A tyrosine on a β-strand of the target, a DUF4251 domain-containing protein from Bacteroidota, lay at the heart of the binding site, offering its backbone for strand pairing and its ring for side-chain packing. The starting binder was a 74-residue minibinder. All structures and outcomes described here were computed, and none was measured in an experiment.

Target sequence: MKAIIIVMLSLLVVSCKQSKTGESQIKLDGKYSVVDYRMTPEFIHDTVGRDKLMAILKSSTYKFDFSNKNSIVRIDPQFGMEYFGDSVFEYRIEHKFIALRNPDMKVNVPFRNDNGIIRLLIDQKGIEHFSIIPVKRGITNARLVSSSLETRNR

Starting binder sequence: GDEYAEFFMYNVEAPNGKRYFFQIEYYYDEDEEDDYPYSLSYEDKNGDEQYFEFETEDEAREKMRKLMKELDEQ

The two are predicted to dock like this:
Amino acid sequence: MKAIIIVMLSLLVVSCKQSKTGESQIKLDGKYSVVDYRMTPEFIHDTVGRDKLMAILKSSTYKFDFSNKNSIVRIDPQFGMEYFGDSVFEYRIEHKFIALRNPDMKVNVPFRNDNGIIRLLIDQKGIEHFSIIPVKRGITNARLVSSSLETRNR
Amino acid sequence: GDEYAEFFMYNVEAPNGKRYFFQIEYYYDEDEEDDYPYSLSYEDKNGDEQYFEFETEDEAREKMRKLMKELDEQ
């Protein structure tokens, strides 16, 4: 199965023609923020790499802007260059990956949909995954925290 | 031993246009017990990193909510 998946990724055009319409179970449109991520064990202790990651994460409030109308995604410049090699791509949603293309490159980004949280499988640069969710208009950050729990200050 | 770190980030813009970056880290190390495995970090008004530890994610989130309100008043 996994060897078939790897071959299918290298021959996507042929496989997609044989695939059914089930691959469009998600729609990506609008701005998406990174809301969580997981480091590889080796990266946990890479202070320089972690400082670089933090600077990238702080650079903008969202990392992706998907335009379903023209199938173009704009990615935060530093984030895009680091993890995808560029910041602007044509995108297409396949069954288990997002195909990113521009004149110079093609990148397939595996993903999982966890109840509206889109987990992008990265497995490079010290990161196992980034999870993204849409930025909703009019939503305040006051919805981030339960008010019933006591906090401890150090 | 098994070791990992997961991060929950909140990069938000307050109504006054100011941006705030908060991060909650969950750190696990099989070889080290930690009663307070959640930590919250942010950069305060003066540019200084502030840091808090908690037993639960919900406690960290509540502290973050209060801090966001305080920072938004500036």

That tyrosine was Tyr37. In the starting model, Ala5, Phe7 and Met9 on the binder's first strand made backbone hydrogen bonds with target Met39, Tyr37 and Val35, respectively. The binder's second strand lay against helical residues of the target, including Ile44, Arg50, Met54 and Leu57, while its helix touched target Val145. Each mutant was made from the running best and compared with it.

## Mutant 1: Y10M

Y10M, in the binder's first strand, was predicted to stabilize the complex. Tyr10 had made no lasting contact with the target, whereas Met10 rested against target Val145. The binder also shifted, and its Arg61 gained contact with target Leu149. A flexible, nonpolar side chain may have suited this hydrophobic helix face better than a rigid phenol. This mutant became the running best.

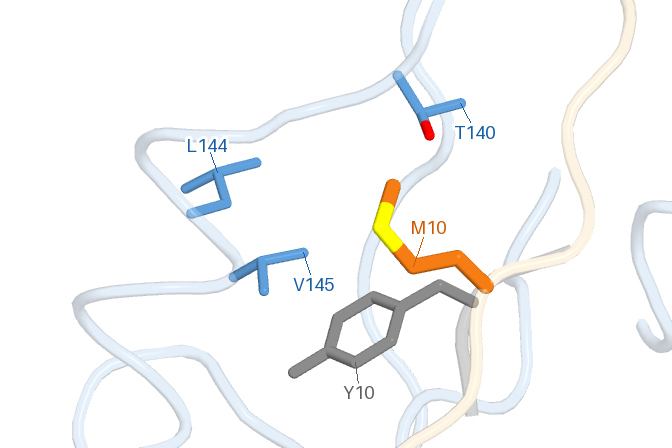
Y10M near target Thr140, Leu144 and Val145, with the old side chain in gray, the new one in orange and target residues in blue. Here and below, any dashes link polar atoms that lie close in one sampled model; the text counts only contacts that most of the models share.

## Mutant 2: F7W

With F7W, in the middle of the first strand, computed binding went down sharply. Binder Phe7 had paired with the backbone of target Tyr37 and nestled against Tyr37 and Met39. The mutant could not be placed reliably on the target, so its contacts were unknown. The larger indole may not have fitted the space that held the phenyl ring.

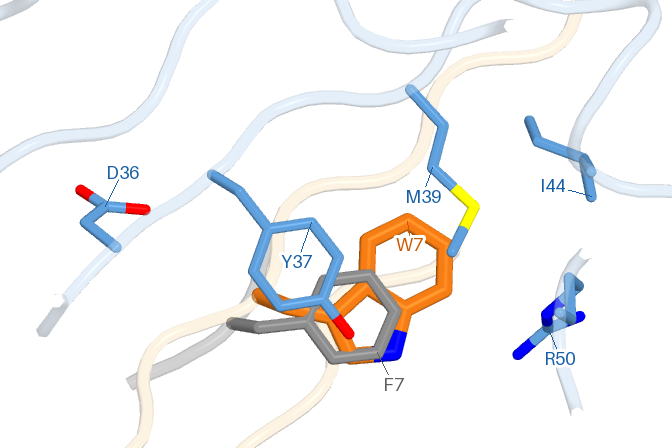
F7W with target Asp36, Tyr37, Met39, Ile44 and Arg50.

## Mutant 3: E6G

The first-strand mutant E6G was expected to be a much weaker binder. Binder Glu6 had formed salt bridges with target Arg38 and Arg152, and with glycine no dependable binding arrangement emerged. Glycine both removes the charge and favors β-structure poorly, and either effect could have contributed.

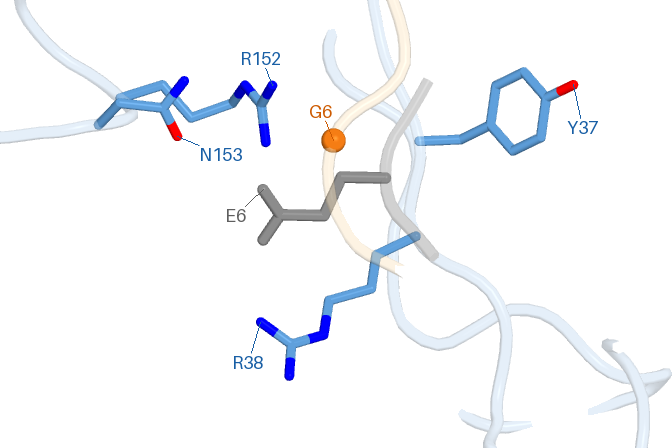
E6G laid onto the earlier design's pose, with target Tyr37, Arg38, Arg152 and Asn153.

## Mutant 4: A5Y

A5Y came out far behind in the prediction. Ala5, on the binder's first strand, had paired with the backbone of target Met39 and touched Ile44. The tyrosine mutant's position on the target was uncertain. A methyl group probably allowed a close approach that a bulky ring obstructed.

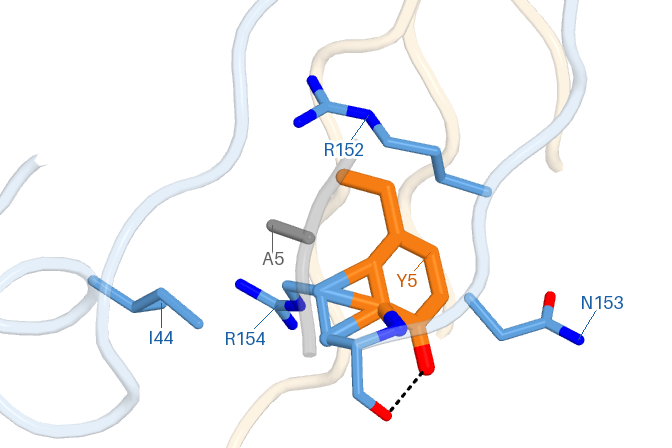
A5Y with target Ile44, Arg152, Asn153 and Arg154.

## Mutant 5: F7D

F7D was predicted to diminish binding greatly. Binder Asp7 kept the backbone pairing and contact with target Tyr37, and added a hydrogen bond to it and a salt bridge to target Arg50, but no longer reached Met39. Elsewhere, binder Phe8 gained contact with target Asp36, and binder Val12 left target Ile139. The new polar interactions apparently could not repay the loss of aromatic packing and the cost of stripping water from a carboxylate.

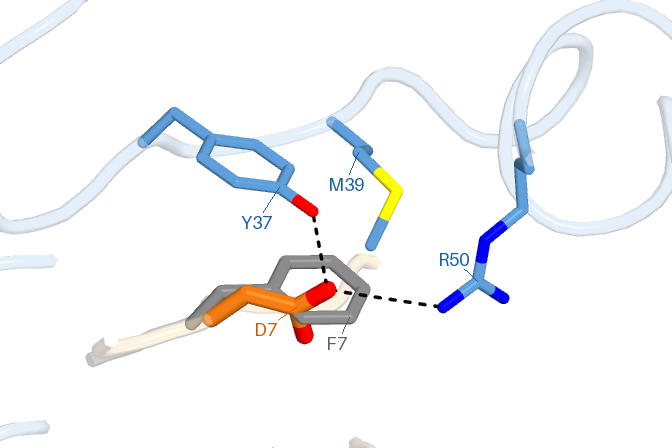
F7D with target Tyr37, Met39 and Arg50.

## Mutant 6: Y27W

In the second strand, Y27W was predicted to destabilize the complex severely. Binder Tyr27 had leaned on target Ile44, as binder Ala5 did, and the tryptophan mutant yielded no trustworthy model of the complex. The wider ring may have crowded this cluster. The running best still carried only Y10M.

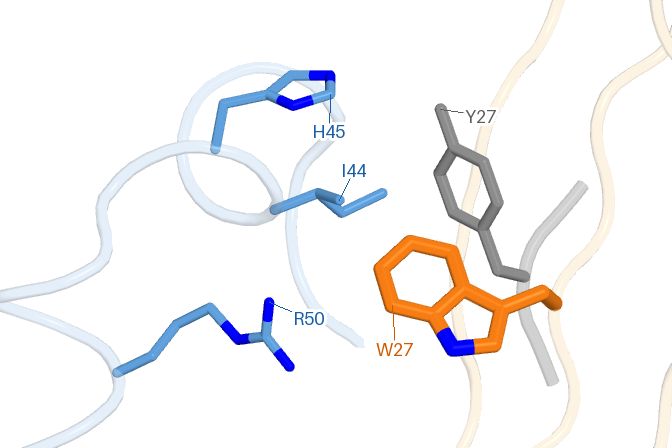
Y27W with target Ile44, His45 and Arg50.

## Mutant 7: R61V

Computed binding went up with R61V, in the binder's helix. Arg61 had touched target Leu149, while Val61 had no persistent target contact, and binder Val12 lost its contact with target Ile139. The contacts therefore did not explain the gain, although removing a long, charged side chain beside a hydrophobic surface may have helped. R61V joined Y10M in the running best.

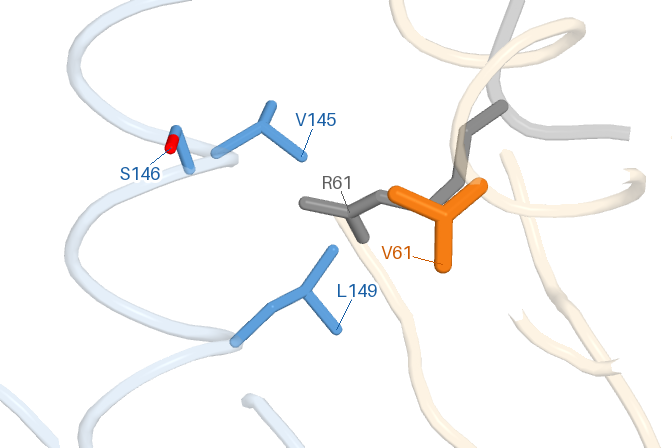
R61V with target Val145, Ser146 and Leu149.

## Mutant 8: E25D

E25D, in the second strand, fell far behind the running best in the prediction. Binder Glu25 had formed a salt bridge with target Arg50, but Asp25 found no stable partner. Binder Gln23 also lost its packing against target Tyr37, as did binder Tyr27 against target Ile44. Aspartate has the same charge but is one methylene shorter, which suggested that reach mattered here.

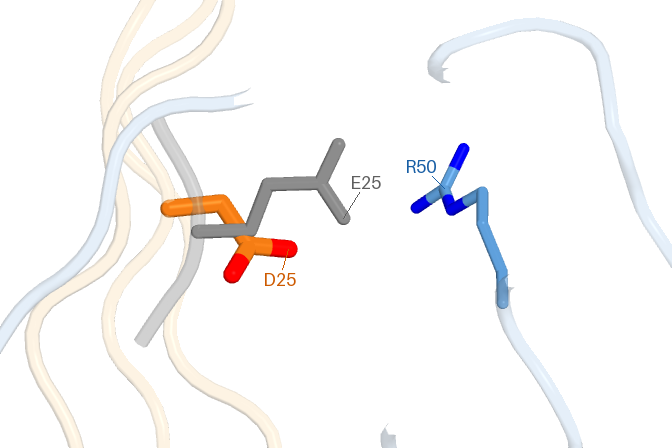
E25D with target Arg50.

## Mutant 9: E73K

E73K, a charge reversal at the end of the binder's helix, left computed binding essentially unchanged. Neither Glu73 nor Lys73 engaged the target consistently, which probably explained the indifference to charge, although the binder's placement shifted. The mutation was not carried forward.

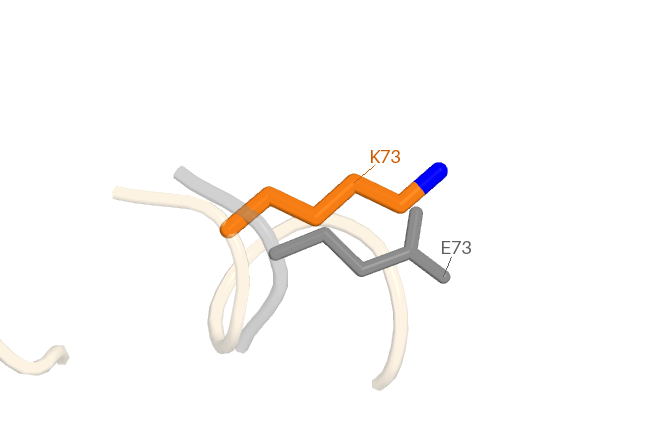
E73K with the old binder laid onto the new pose and no target residue close enough to be drawn.

## Mutant 10: F7S

A much weaker binder was expected from F7S. Binder Ser7 retained the backbone hydrogen bond and contact with target Tyr37 but lost Met39, and binder Gln23 stopped packing against Tyr37. As with aspartate, strand pairing seemed insufficient without a hydrophobic ring to cover this patch.

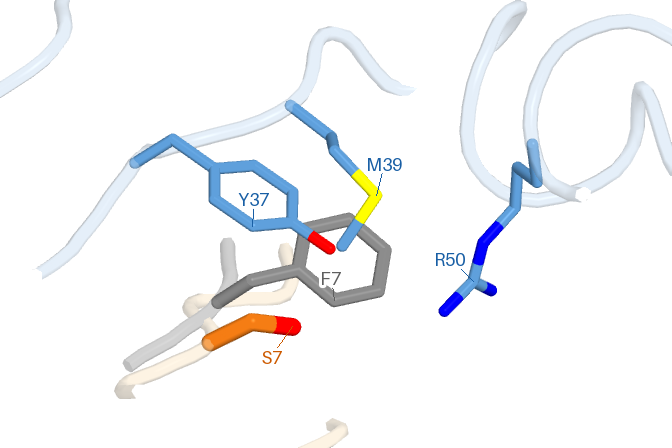
F7S with target Tyr37, Met39 and Arg50.

## Mutant 11: E3Y

E3Y, near the start of the first strand, was predicted to destabilize the complex substantially. Binder Glu3 had lain against target Ile44 and His45 and hydrogen-bonded to the histidine. No reliable placement was found for the mutant, so loss of that bond and added bulk both remained possible causes.

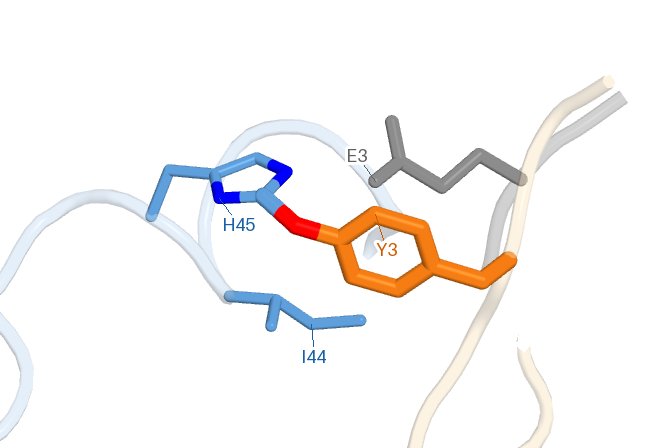
E3Y with target Ile44 and His45.

## Mutant 12: E3F

Computed binding dropped steeply with E3F. Binder Phe3 still touched target Ile44 but lost the contact and hydrogen bond with His45. On the binder's second strand, Glu25 lost its salt bridge to target Arg50, and Gln23 and Tyr27 lost their packing against target Tyr37 and Ile44. A new hydrogen bond from binder Glu57 to target Asn153 did not compensate. Both aromatic mutants suggested that glutamate helped anchor this end of the sheet.

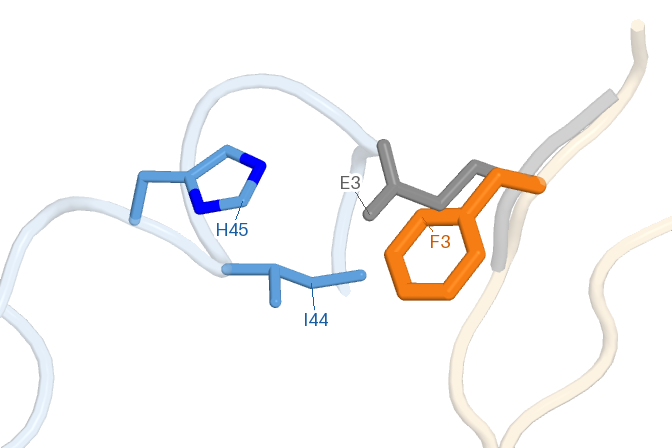
E3F with target Ile44 and His45.

## Mutant 13: M9F

The first-strand mutation M9F was predicted to diminish binding drastically. Binder Met9 had paired with the backbone of target Val35 and settled among Val34, Val35, Tyr37 and Leu57. With phenylalanine, the binding geometry was unresolved. This hydrophobic pocket may have required a shape that flexible methionine could adopt and a rigid ring could not.

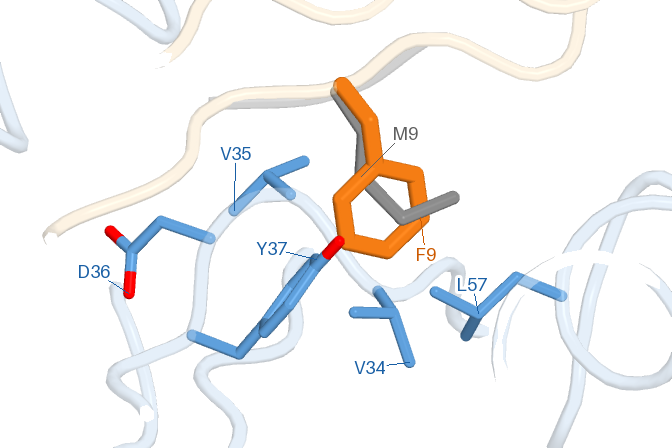
M9F laid onto the earlier design's pose, with target Val34, Val35, Asp36, Tyr37 and Leu57.

## Mutant 14: R19H

The second-strand mutation R19H was predicted to boost binding. Binder Arg19 had touched target Thr61 and hydrogen-bonded to the backbone of Ser59, and His19 kept only the Thr61 contact. Farther away, binder Val12 and Met68 gained contact with target Asn141, and binder Met64 with target Val145. The benefit may thus have been indirect, with the compact histidine letting the binder settle against that target helix. R19H was added to the running best.

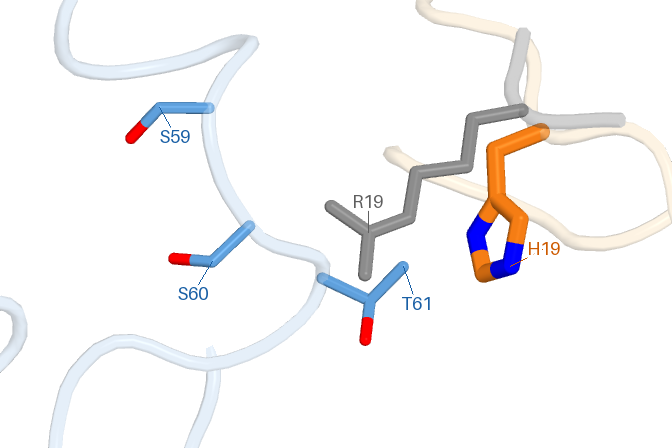
R19H with target Ser59, Ser60 and Thr61.

## Mutant 15: M9L

M9L came out far behind in the prediction. Binder Leu9 kept methionine's backbone pairing and its contacts with target Val34, Val35, Tyr37 and Leu57. The losses lay elsewhere: binder Phe8 parted from target Ser148 and Arg152, and binder Glu57 lost its salt bridge to Arg152. Branched leucine, like phenylalanine, may have fitted the pocket less well than an unbranched chain, disturbing the neighboring contacts.

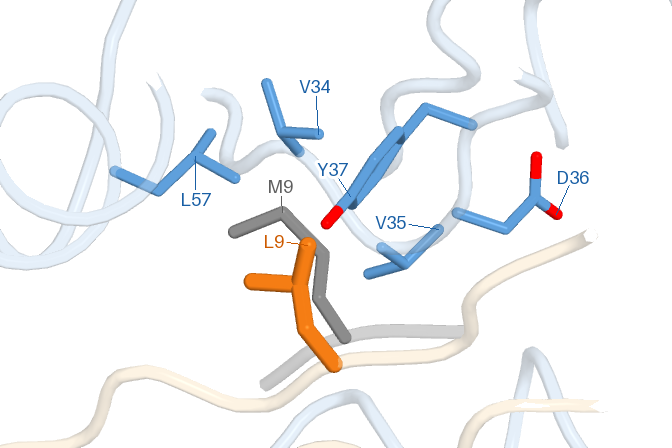
M9L with target Val34, Val35, Asp36, Tyr37 and Leu57.

## Mutant 16: F7Y

The F7Y mutant was expected to be a far weaker binder. Binder Tyr7 preserved the backbone pairing with target Tyr37 and the packing against Tyr37 and Met39, and added a hydrogen bond to target Arg50. These contacts did not account for the drop. Partly burying a hydroxyl may have been costly, consistent with a site that preferred a nonpolar ring of phenylalanine's size.

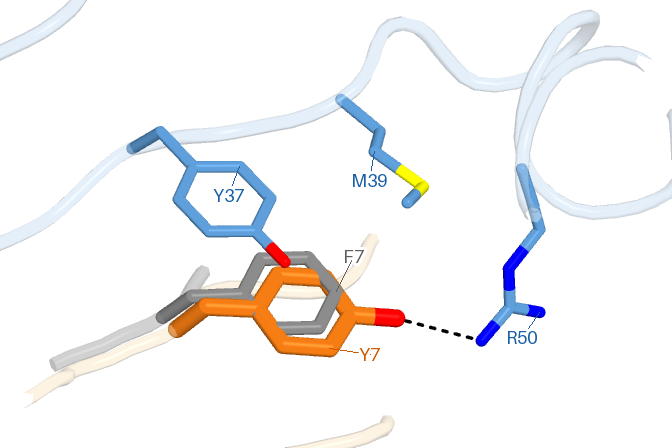
F7Y with target Tyr37, Met39 and Arg50.

## The final design

The best design overall carried Y10M, R61V and R19H. It was expected to be a much stronger binder than the starting design, and its interface was modelled with confidence.

Final binder sequence: GDEYAEFFMMNVEAPNGKHYFFQIEYYYDEDEEDDYPYSLSYEDKNGDEQYFEFETEDEAVEKMRKLMKELDEQ

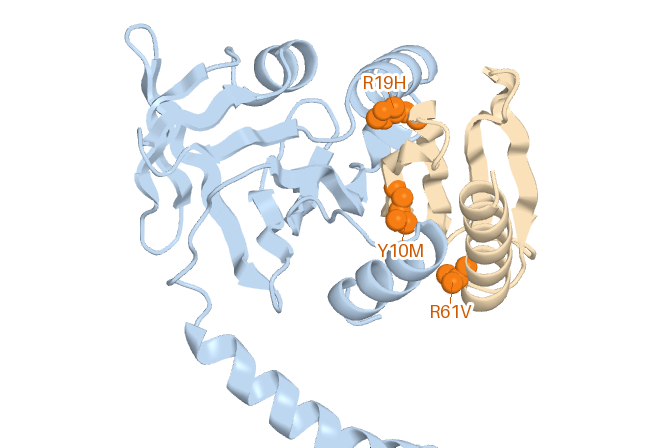
The whole final complex, with the target in pale blue, the binder in pale orange and the side chains changed by Y10M, R61V and R19H as orange spheres.

## What the predictions favored

The predictions favored a binder strand paired with target Val35, Tyr37 and Met39 and carrying closely fitted side chains: small alanine at position 5, a nonpolar phenyl ring at 7 and unbranched methionine at 9. Around this core they favored glutamates at binder positions 3, 6 and 25, reaching target His45, Arg38 and Arg50, and tyrosine over tryptophan at 27, beside target Ile44.

The predicted gains came outside that core, from methionine at binder position 10, valine at 61 and histidine at 19. In the final model, binder Met10, Met64 and Met68 gathered around target Val145, and binder Val61 now touched target Leu149, suggesting that this target helix was best met with nonpolar side chains.

The changes to avoid were added bulk at binder positions 5, 7 and 27, aromatics at 3, glycine at 6, polar groups at 7, a ring or branch at 9 and a shorter acid at 25. Even the conservative mutations F7Y, M9L and E25D greatly lowered computed binding, and an extra hydrogen bond or salt bridge at position 7 never made up for replacing phenylalanine.